# Swapping side chains on a minibinder for an MpsC domain protein

The target is the Na+-translocating membrane potential-generating system MpsC domain-containing protein from Actinomycetota.

Target sequence: MRITRAQRNSVAEKVTSLERSFYGRGPRNVKVSVSDDDPISLVVLSIDSLTVADAVLHERGHSDAVLRHHEALHEATRQDFLDAIEEIVGSPVSAYLAQVHPTTGYAVRVFVFSDLGDFDADPPSQV

Starting 65-residue minibinder: GIFEIPKLSSKQRKKAKKFVRSIMKKMYEDFNDDLSPEEFQIIEELLMDIFLQILKDLLKKKKKQ

Structure prediction before any mutation:
């Protein structure tokens, strides 16, 4: 599978649009990078992903609340992002997660297209 | 914590780090002029958290069959 520059640009535009729809603000900057090796993935960097309220929570020692809030937003919007990315790329996404850095407001979304099924190389303990 | 999530092995953590390093190489190539070394470090931390969580979720799904 090969992701073109035109597809990268479409991803950036679509993520920008979805973030505006769900978060109620115009995104500052969305950058997309593609890994063509294992794992084959799209990495979407969004800049300025925190609200003023997020910043207050972080500064006052409640970074876990910021992270849980963004995790909940990710879960609530998961299918919208999956549908959009799969339509643009033409391939199913095998794993999708997002994370925010509470100090800087940088956020990363990762869409993986490779099979990740053999990560469990060591069997779990019997106990 | 009331939820039990399987811990990742040393080998699984090394695999996550390998994935992240591969991605960071591409990000460096794409955005070297746009991002500072400090910004790349932040992105690498986020990617590491994401891949560790992806692996944890895959182990969790295997247990929930």
């Amino acid at each position: 599978m090969r992701i073109t520059r035109a597809q990268r640009n479409s991803v950036a535009e679509k993520v920008t649009s979805l973030e505006r729809s769900f978060y109620g603000r115009g995104p500052r900057n969305v950058k997309v990078s593609v890994s063509d090796d294992d794992p084959i993935s799209l990495v979407v960097l969004s800049i300025d992903s925190l609200t003023v309220a997020d910043a207050v929570l972080h500064e006052r020692g409640h970074s876990d609340a910021v992270l849980r809030h963004h995790e909940a937003l990710h879960e609530a919007t998961r299918q919208d992002f999956l549908d959009a990315i799969e339509e643009i790329v033409g391939s199913p996404v095998s794993a999708y997660l997002a994370q925010v850095h509470p100090t800087t407001g940088y956020a990363v979304r990762v869409f993986v297209f490779s099979d990740l099924g053999d990560f469990d190389a060591d069997p779990p303990s019997q106990v | 914590g009331i939820f039990e999530i399987p811990k990742l092995s040393s080998k699984q953590r090394k695999k996550a780090k390998k994935f992240v390093r591969s991605i960071m190489k591409k990000m460096y190539e794409d955005f070297n002029d746009d991002l500072s070394p400090e910004e790349f470090q932040i992105i690498e931390e986020l990617l590491m958290d994401i891949f560790l969580q992806i692996l944890k979720d895959l182990l969790k799904k295997k247990k929930k069959q």

All structures and binding outcomes here are predictions from modeled complexes, with nothing measured.

1. The first candidate, F19I with L46F, is a predicted regression from the starting design. In the binder's first helix, Ile19 keeps the target's Pro39 and Phe119 but loses Asp38 and Leu116. In the second helix, Phe46 retains the leucine's partners and adds target Val100. Either swap could be responsible, and the wider reach at 46 brings no net benefit.

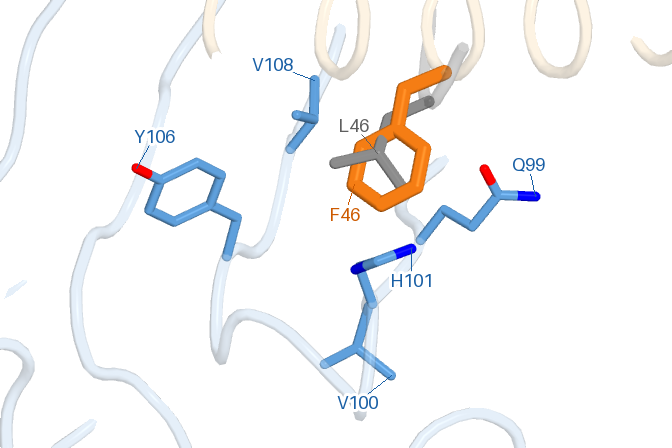
L46F beside target Gln99, His101 and Tyr106, with the old side chain gray, the new one orange and target residues blue. Here and below, any dashes link polar atoms that lie close in one sampled model; the description keeps to bonds found in a majority of the models.

2. If K11G and I50L go ahead, the running best is expected to remain the better binder. Binder Lys11 only grazes the target, though glycine may loosen its helix. Ile50 rests against the target's strand residues Ala98, Gln99, Val108 and Val110, whereas Leu50 gains Leu97 and misses both valines. Isoleucine's branching may suit this greasy surface better.

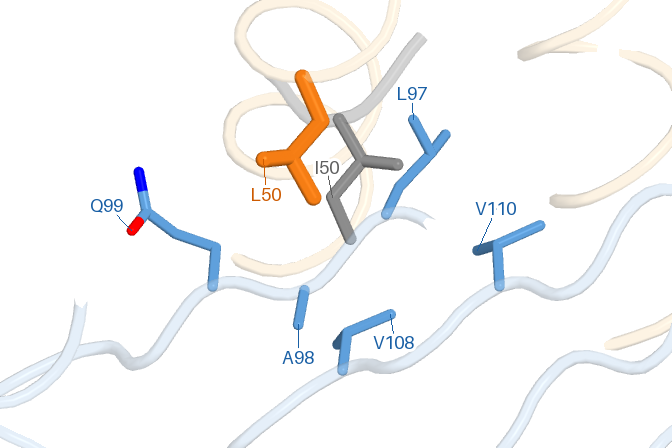
I50L near target Leu97, Gln99, Val108 and Val110.

3. The I23G and I54K swaps seem to hurt predicted binding. Glycine removes binder residue 23's contact with target Val43. Lys54 stays beside target Leu97 and trades Ala95 for Leu116, bringing a charge among nonpolar side chains. Both swaps give up hydrophobic bulk, a plausible cost.

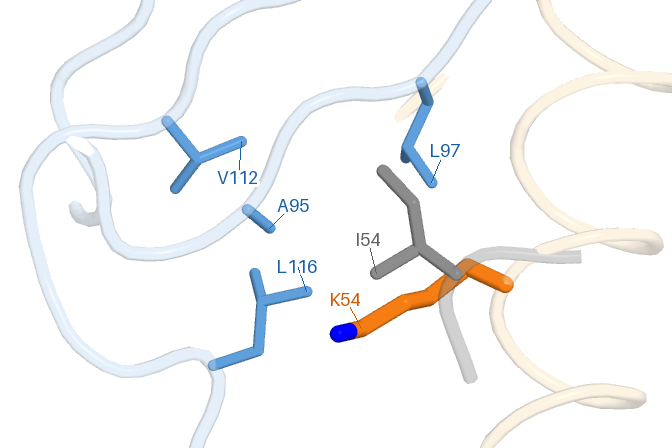
I54K among target Ala95, Leu97, Val112 and Leu116.

4. With I23Y and E39L, predicted affinity is lower than for the running best. Binder Tyr23 spreads from target Val43 across Ser33, Val34 and Ser35, making hydrogen bonds to Ser35 and Ser41. Binder Leu39 still touches target Tyr106 but cannot hydrogen-bond to it as glutamate does. That loss, or the strain of fitting a ring at 23, may outweigh the new contacts.

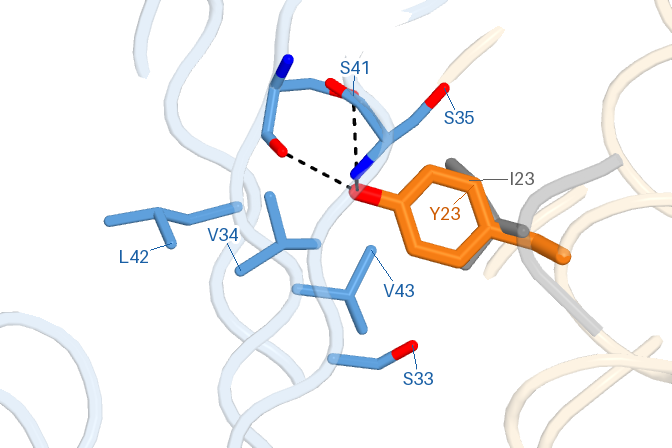
I23Y alongside target Ser33, Ser35, Ser41 and Val43.

5. F19L with E39D is likely to benefit binding, and this candidate becomes the running best. Binder Asp39 preserves the hydrogen bond to target Tyr106 with a shorter, less flexible side chain. Leu19 touches target Pro39 and Phe119, just as Ile19 did, so its contacts alone don't explain the gain. Elsewhere, binder Ile23 reaches target Ser35 and binder Lys26 meets target Asp36. Both swaps carry forward and share the credit.

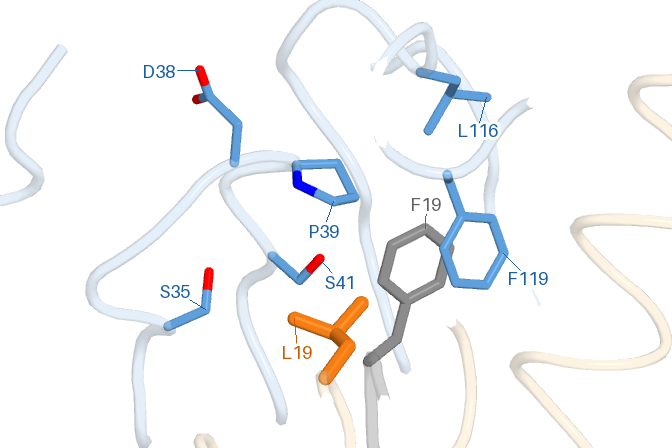
F19L near target Asp38, Pro39, Leu116 and Phe119.

6. For K11R with K15R, the predicted binding verdict is steady, so the running best stays. Binder Arg11 gains a contact with target Ala121 and a salt bridge to Asp122. Arg15 remains against target Phe119 but drops the lysine's hydrogen bond to the Asp118 backbone. These changes may cancel, or such links to a loop may be worth little.

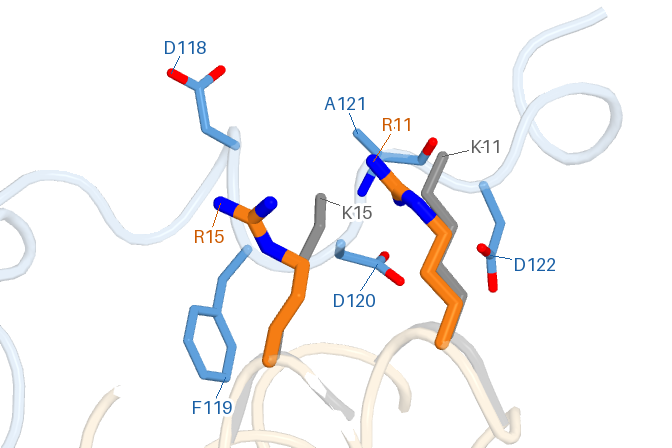
K15R and K11R along target residues Asp118 to Asp122.

7. K7E with K61I comes out as no predicted change from the running best, and neither is kept. Binder Lys7 only brushes target Pro124, and Lys61 only brushes target Ser94. Neither replacement settles against the target, which suggests that these peripheral lysines contribute little.

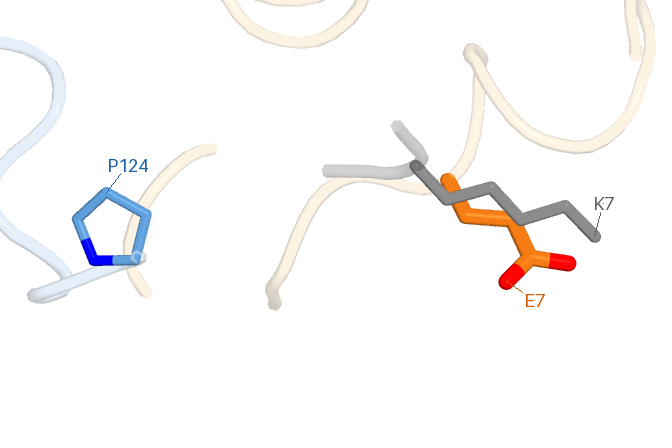
K7E with target Pro124.

8. Given K26F and I54M, the running best is predicted to keep its lead. Binder Phe26 lies along the target from Val34 to Asp37 but sacrifices the lysine's salt bridge to Asp36. Met54 keeps target Leu97 and exchanges Ala95 for Leu116 and Phe119, and the binder settles differently. A plain aromatic ring may be a poor partner for this acidic loop, though the methionine could equally be at fault.

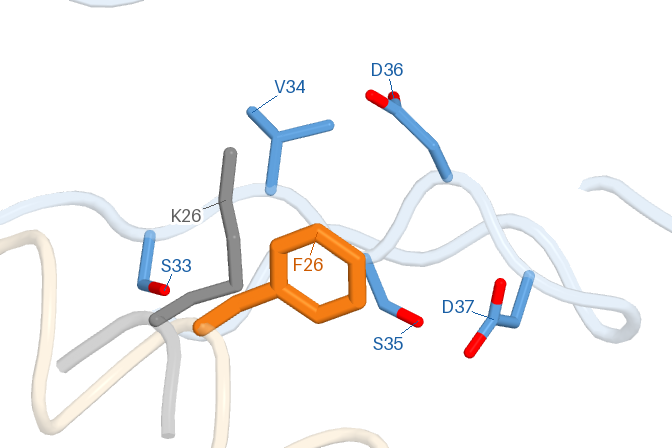
K26F beside target residues Ser33 to Asp37.

9. The I50N and L58W swaps seem to hurt predicted binding badly. Binder Asn50 hydrogen-bonds to target Gln99 and touches Leu97, but abandons Ala98, Val108 and Val110. Bulky Trp58 keeps target Leu116 and loses Asp120, while the binder moves and its Lys26 parts from target Asp36. Both replacements for Ile50 lose the valines, hinting that covering them matters more than adding a polar bond.

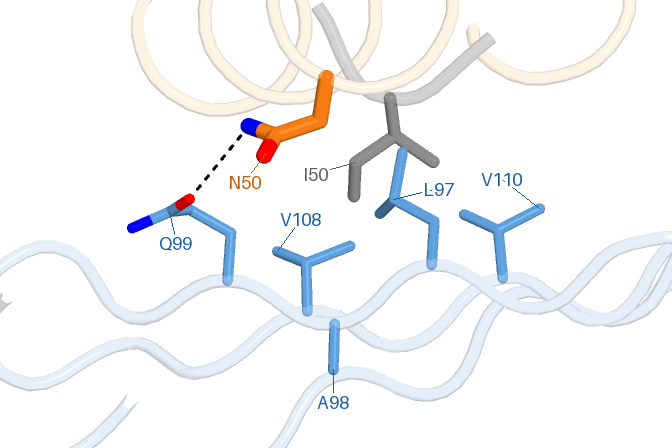
I50N near target Gln99, Val108 and Val110.

10. With Q12L and K26H, predicted affinity is higher, and both swaps enter the running best. Binder Leu12 gives up glutamine's hydrogen bond to the target's Ala121 backbone and leans on Phe119, a natural partner for a nonpolar side chain. His26 replaces the salt bridge to target Asp36 with a hydrogen bond, keeping a polar link that Phe26 lacked. The binder repositions, with its Lys18 pairing with target Asp37 and its Lys15 bonding to the backbone of target Asp38. The gain cannot be assigned to either swap alone.

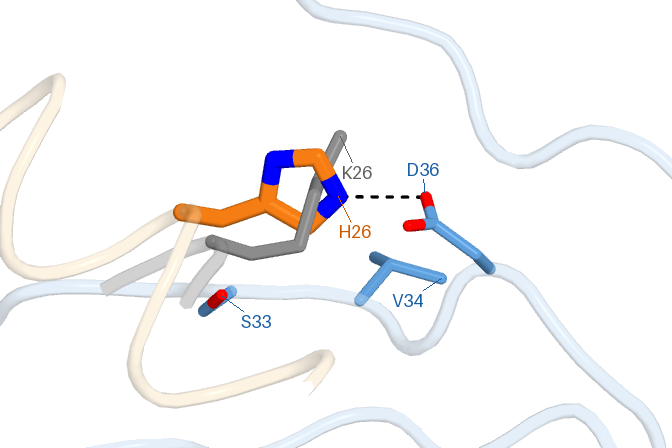
K26H next to target Ser33, Val34 and Asp36.

11. E38G with I54L is likely to be detrimental to binding. Binder residue 38 has no lasting target contact in either form, although glycine could weaken the second helix. Ile54 now sits against target Ala95, Leu97, Val110 and Val112, while Leu54 trades both valines for Leu116. The binder shifts, and its Lys15 and Lys18 lose their new links to the acidic loop.

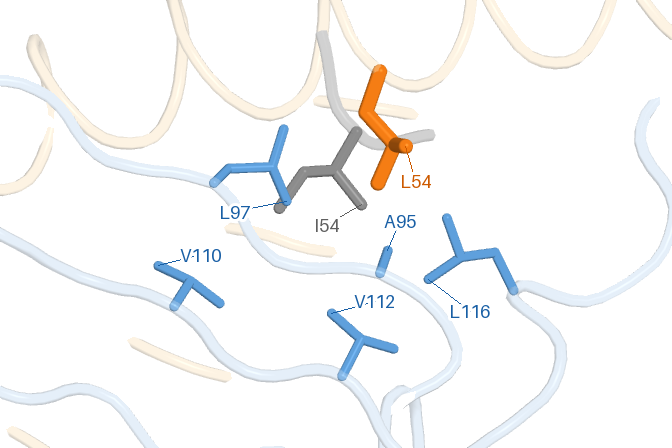
I54L among target Ala95, Leu97, Val110, Val112 and Leu116.

12. For S22A with I54L, the predicted verdict is worsened binding. Binder Ser22 hydrogen-bonds to both the side chain and backbone of target Asp36, which alanine's methyl group cannot do. Leu54 again leaves the target's Val110 and Val112, and the same Lys15 and Lys18 links disappear. Seeing this with two different companion swaps casts suspicion on the leucine.

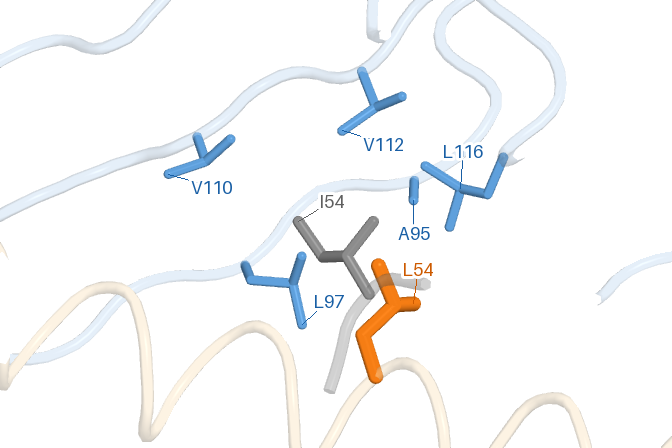
I54L with target Leu97, Val110, Val112 and Leu116.

13. S22Y with I54M is a predicted regression from the running best. Binder Tyr22 loses the serine's bonds to target Asp36 and merely skims Ser35 and Asp37. Met54 keeps all of the isoleucine's partners and adds target Tyr96, yet the binder shifts and again loses those lysine links. Missing contacts at 54 cannot explain this result, so the lost serine or methionine's flexibility may be responsible.

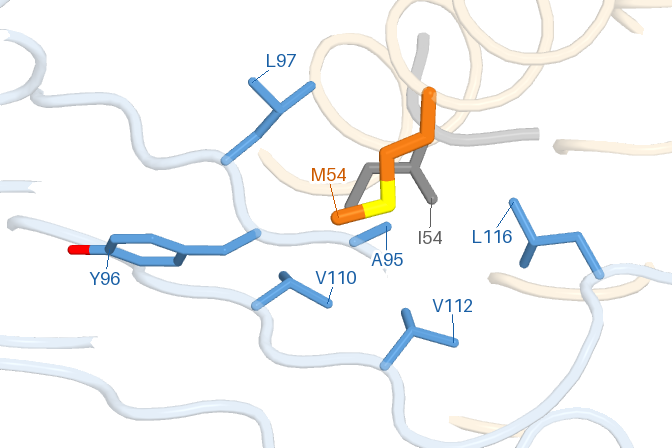
I54M near target Ala95, Tyr96, Val110 and Val112.

14. If L35M and D49L go ahead, the running best is expected to be matched, so it stands. In the loop between the binder's helices, Met35 makes firmer contact with target Leu45 and Tyr106 than leucine does. Binder residue 49 stays off the target either way. Extra packing at this edge apparently adds little.

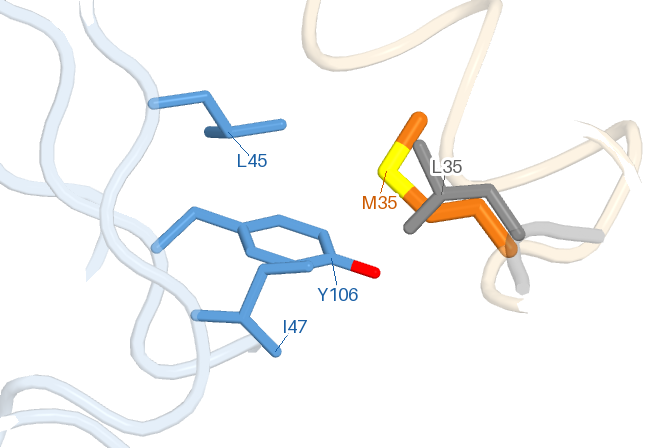
L35M near target Leu45, Ile47 and Tyr106.

15. The K15R and K61R swaps seem to do nothing for predicted binding and are left behind. Binder Arg15 stays on target Phe119 and moves its hydrogen bond from the backbone of Asp38 to that of Leu116. Arg61 gains a bond to the target's Ser94 backbone and a salt bridge to Asp115, but binder Lys62 loses its bridge to target Asp120. The result looks like an even exchange of polar contacts.

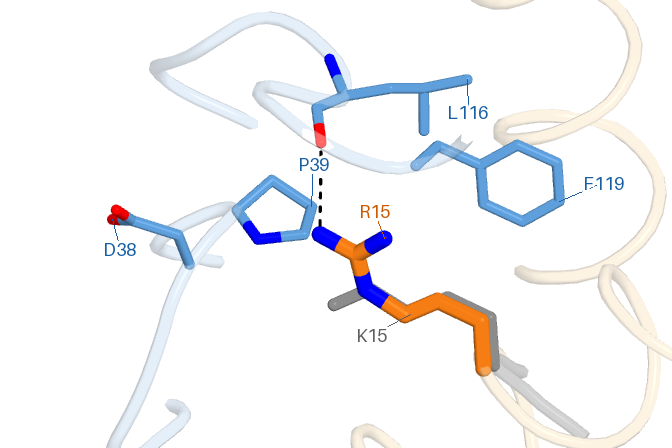
K15R with target Asp38, Pro39, Leu116 and Phe119.

16. With L12E and I23L, predicted affinity is far lower than for the running best. Binder Glu12 gives up target Phe119 and places a negative charge near target Asp120. Leu23 keeps most of the isoleucine's partners, although binder Ser22 loses a hydrogen bond to target Asp36. Charge repulsion and lost hydrophobic contact at 12 are the likelier explanation, but the swaps are not tested separately.

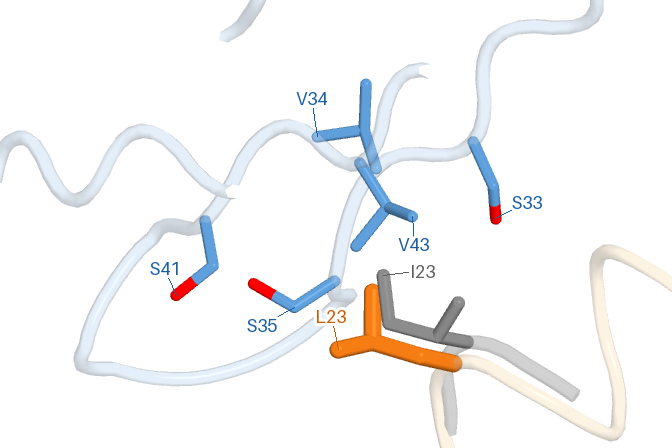
I23L beside target Ser33, Val34, Ser35 and Val43.

The best design overall is candidate 10, carrying Q12L, F19L, K26H and E39D. It is predicted to bind far better than the starting design, with a confidently modeled interface.

Its sequence: GIFEIPKLSSKLRKKAKKLVRSIMKHMYEDFNDDLSPEDFQIIEELLMDIFLQILKDLLKKKKKQ

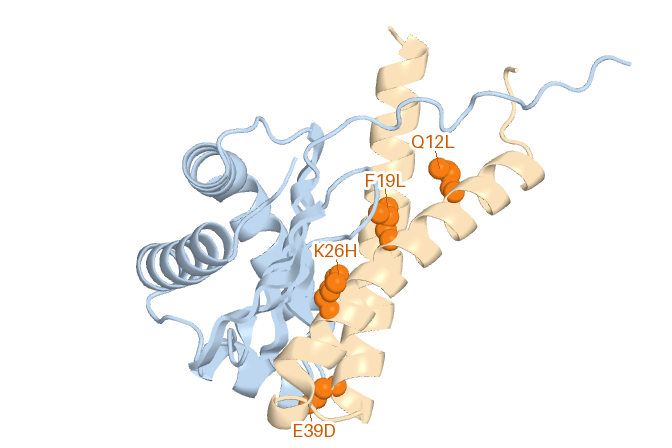
The whole final complex, with the target pale blue, the binder pale orange and side chains that differ from the start as orange spheres.

What does this target want? The predictions favor nonpolar side chains across its strands, supplied by binder Ile43, Leu46, Leu47, Ile50, Phe51 and Ile54, with Ile23 on the first helix. Ile50 and Ile54 cover the patch around target Leu97, Val108, Val110 and Val112. Every candidate replacing isoleucine at 23, 50 or 54 is predicted to bind worse, though always with a second swap present.

Around that core, the predictions favor leucines at binder positions 12 and 19, facing target Phe119 and Pro39, and Leu58 against target Leu116. The acidic loop from Asp36 to Asp38 appears to suit hydrogen-bond donors and positive charges, provided by binder Ser22, His26, Lys15 and Lys18. Binder Asp39 supplies a short hydrogen-bonding partner for target Tyr106.

The models argue against a negative charge at binder position 12, polar or charged residues at 50 and 54, and giving up polar links at 22, 26 or 39. Glycines in the helices and added bulky aromatics appear only in candidates predicted to lose, while extra salt bridges at the rim bring no predicted gain.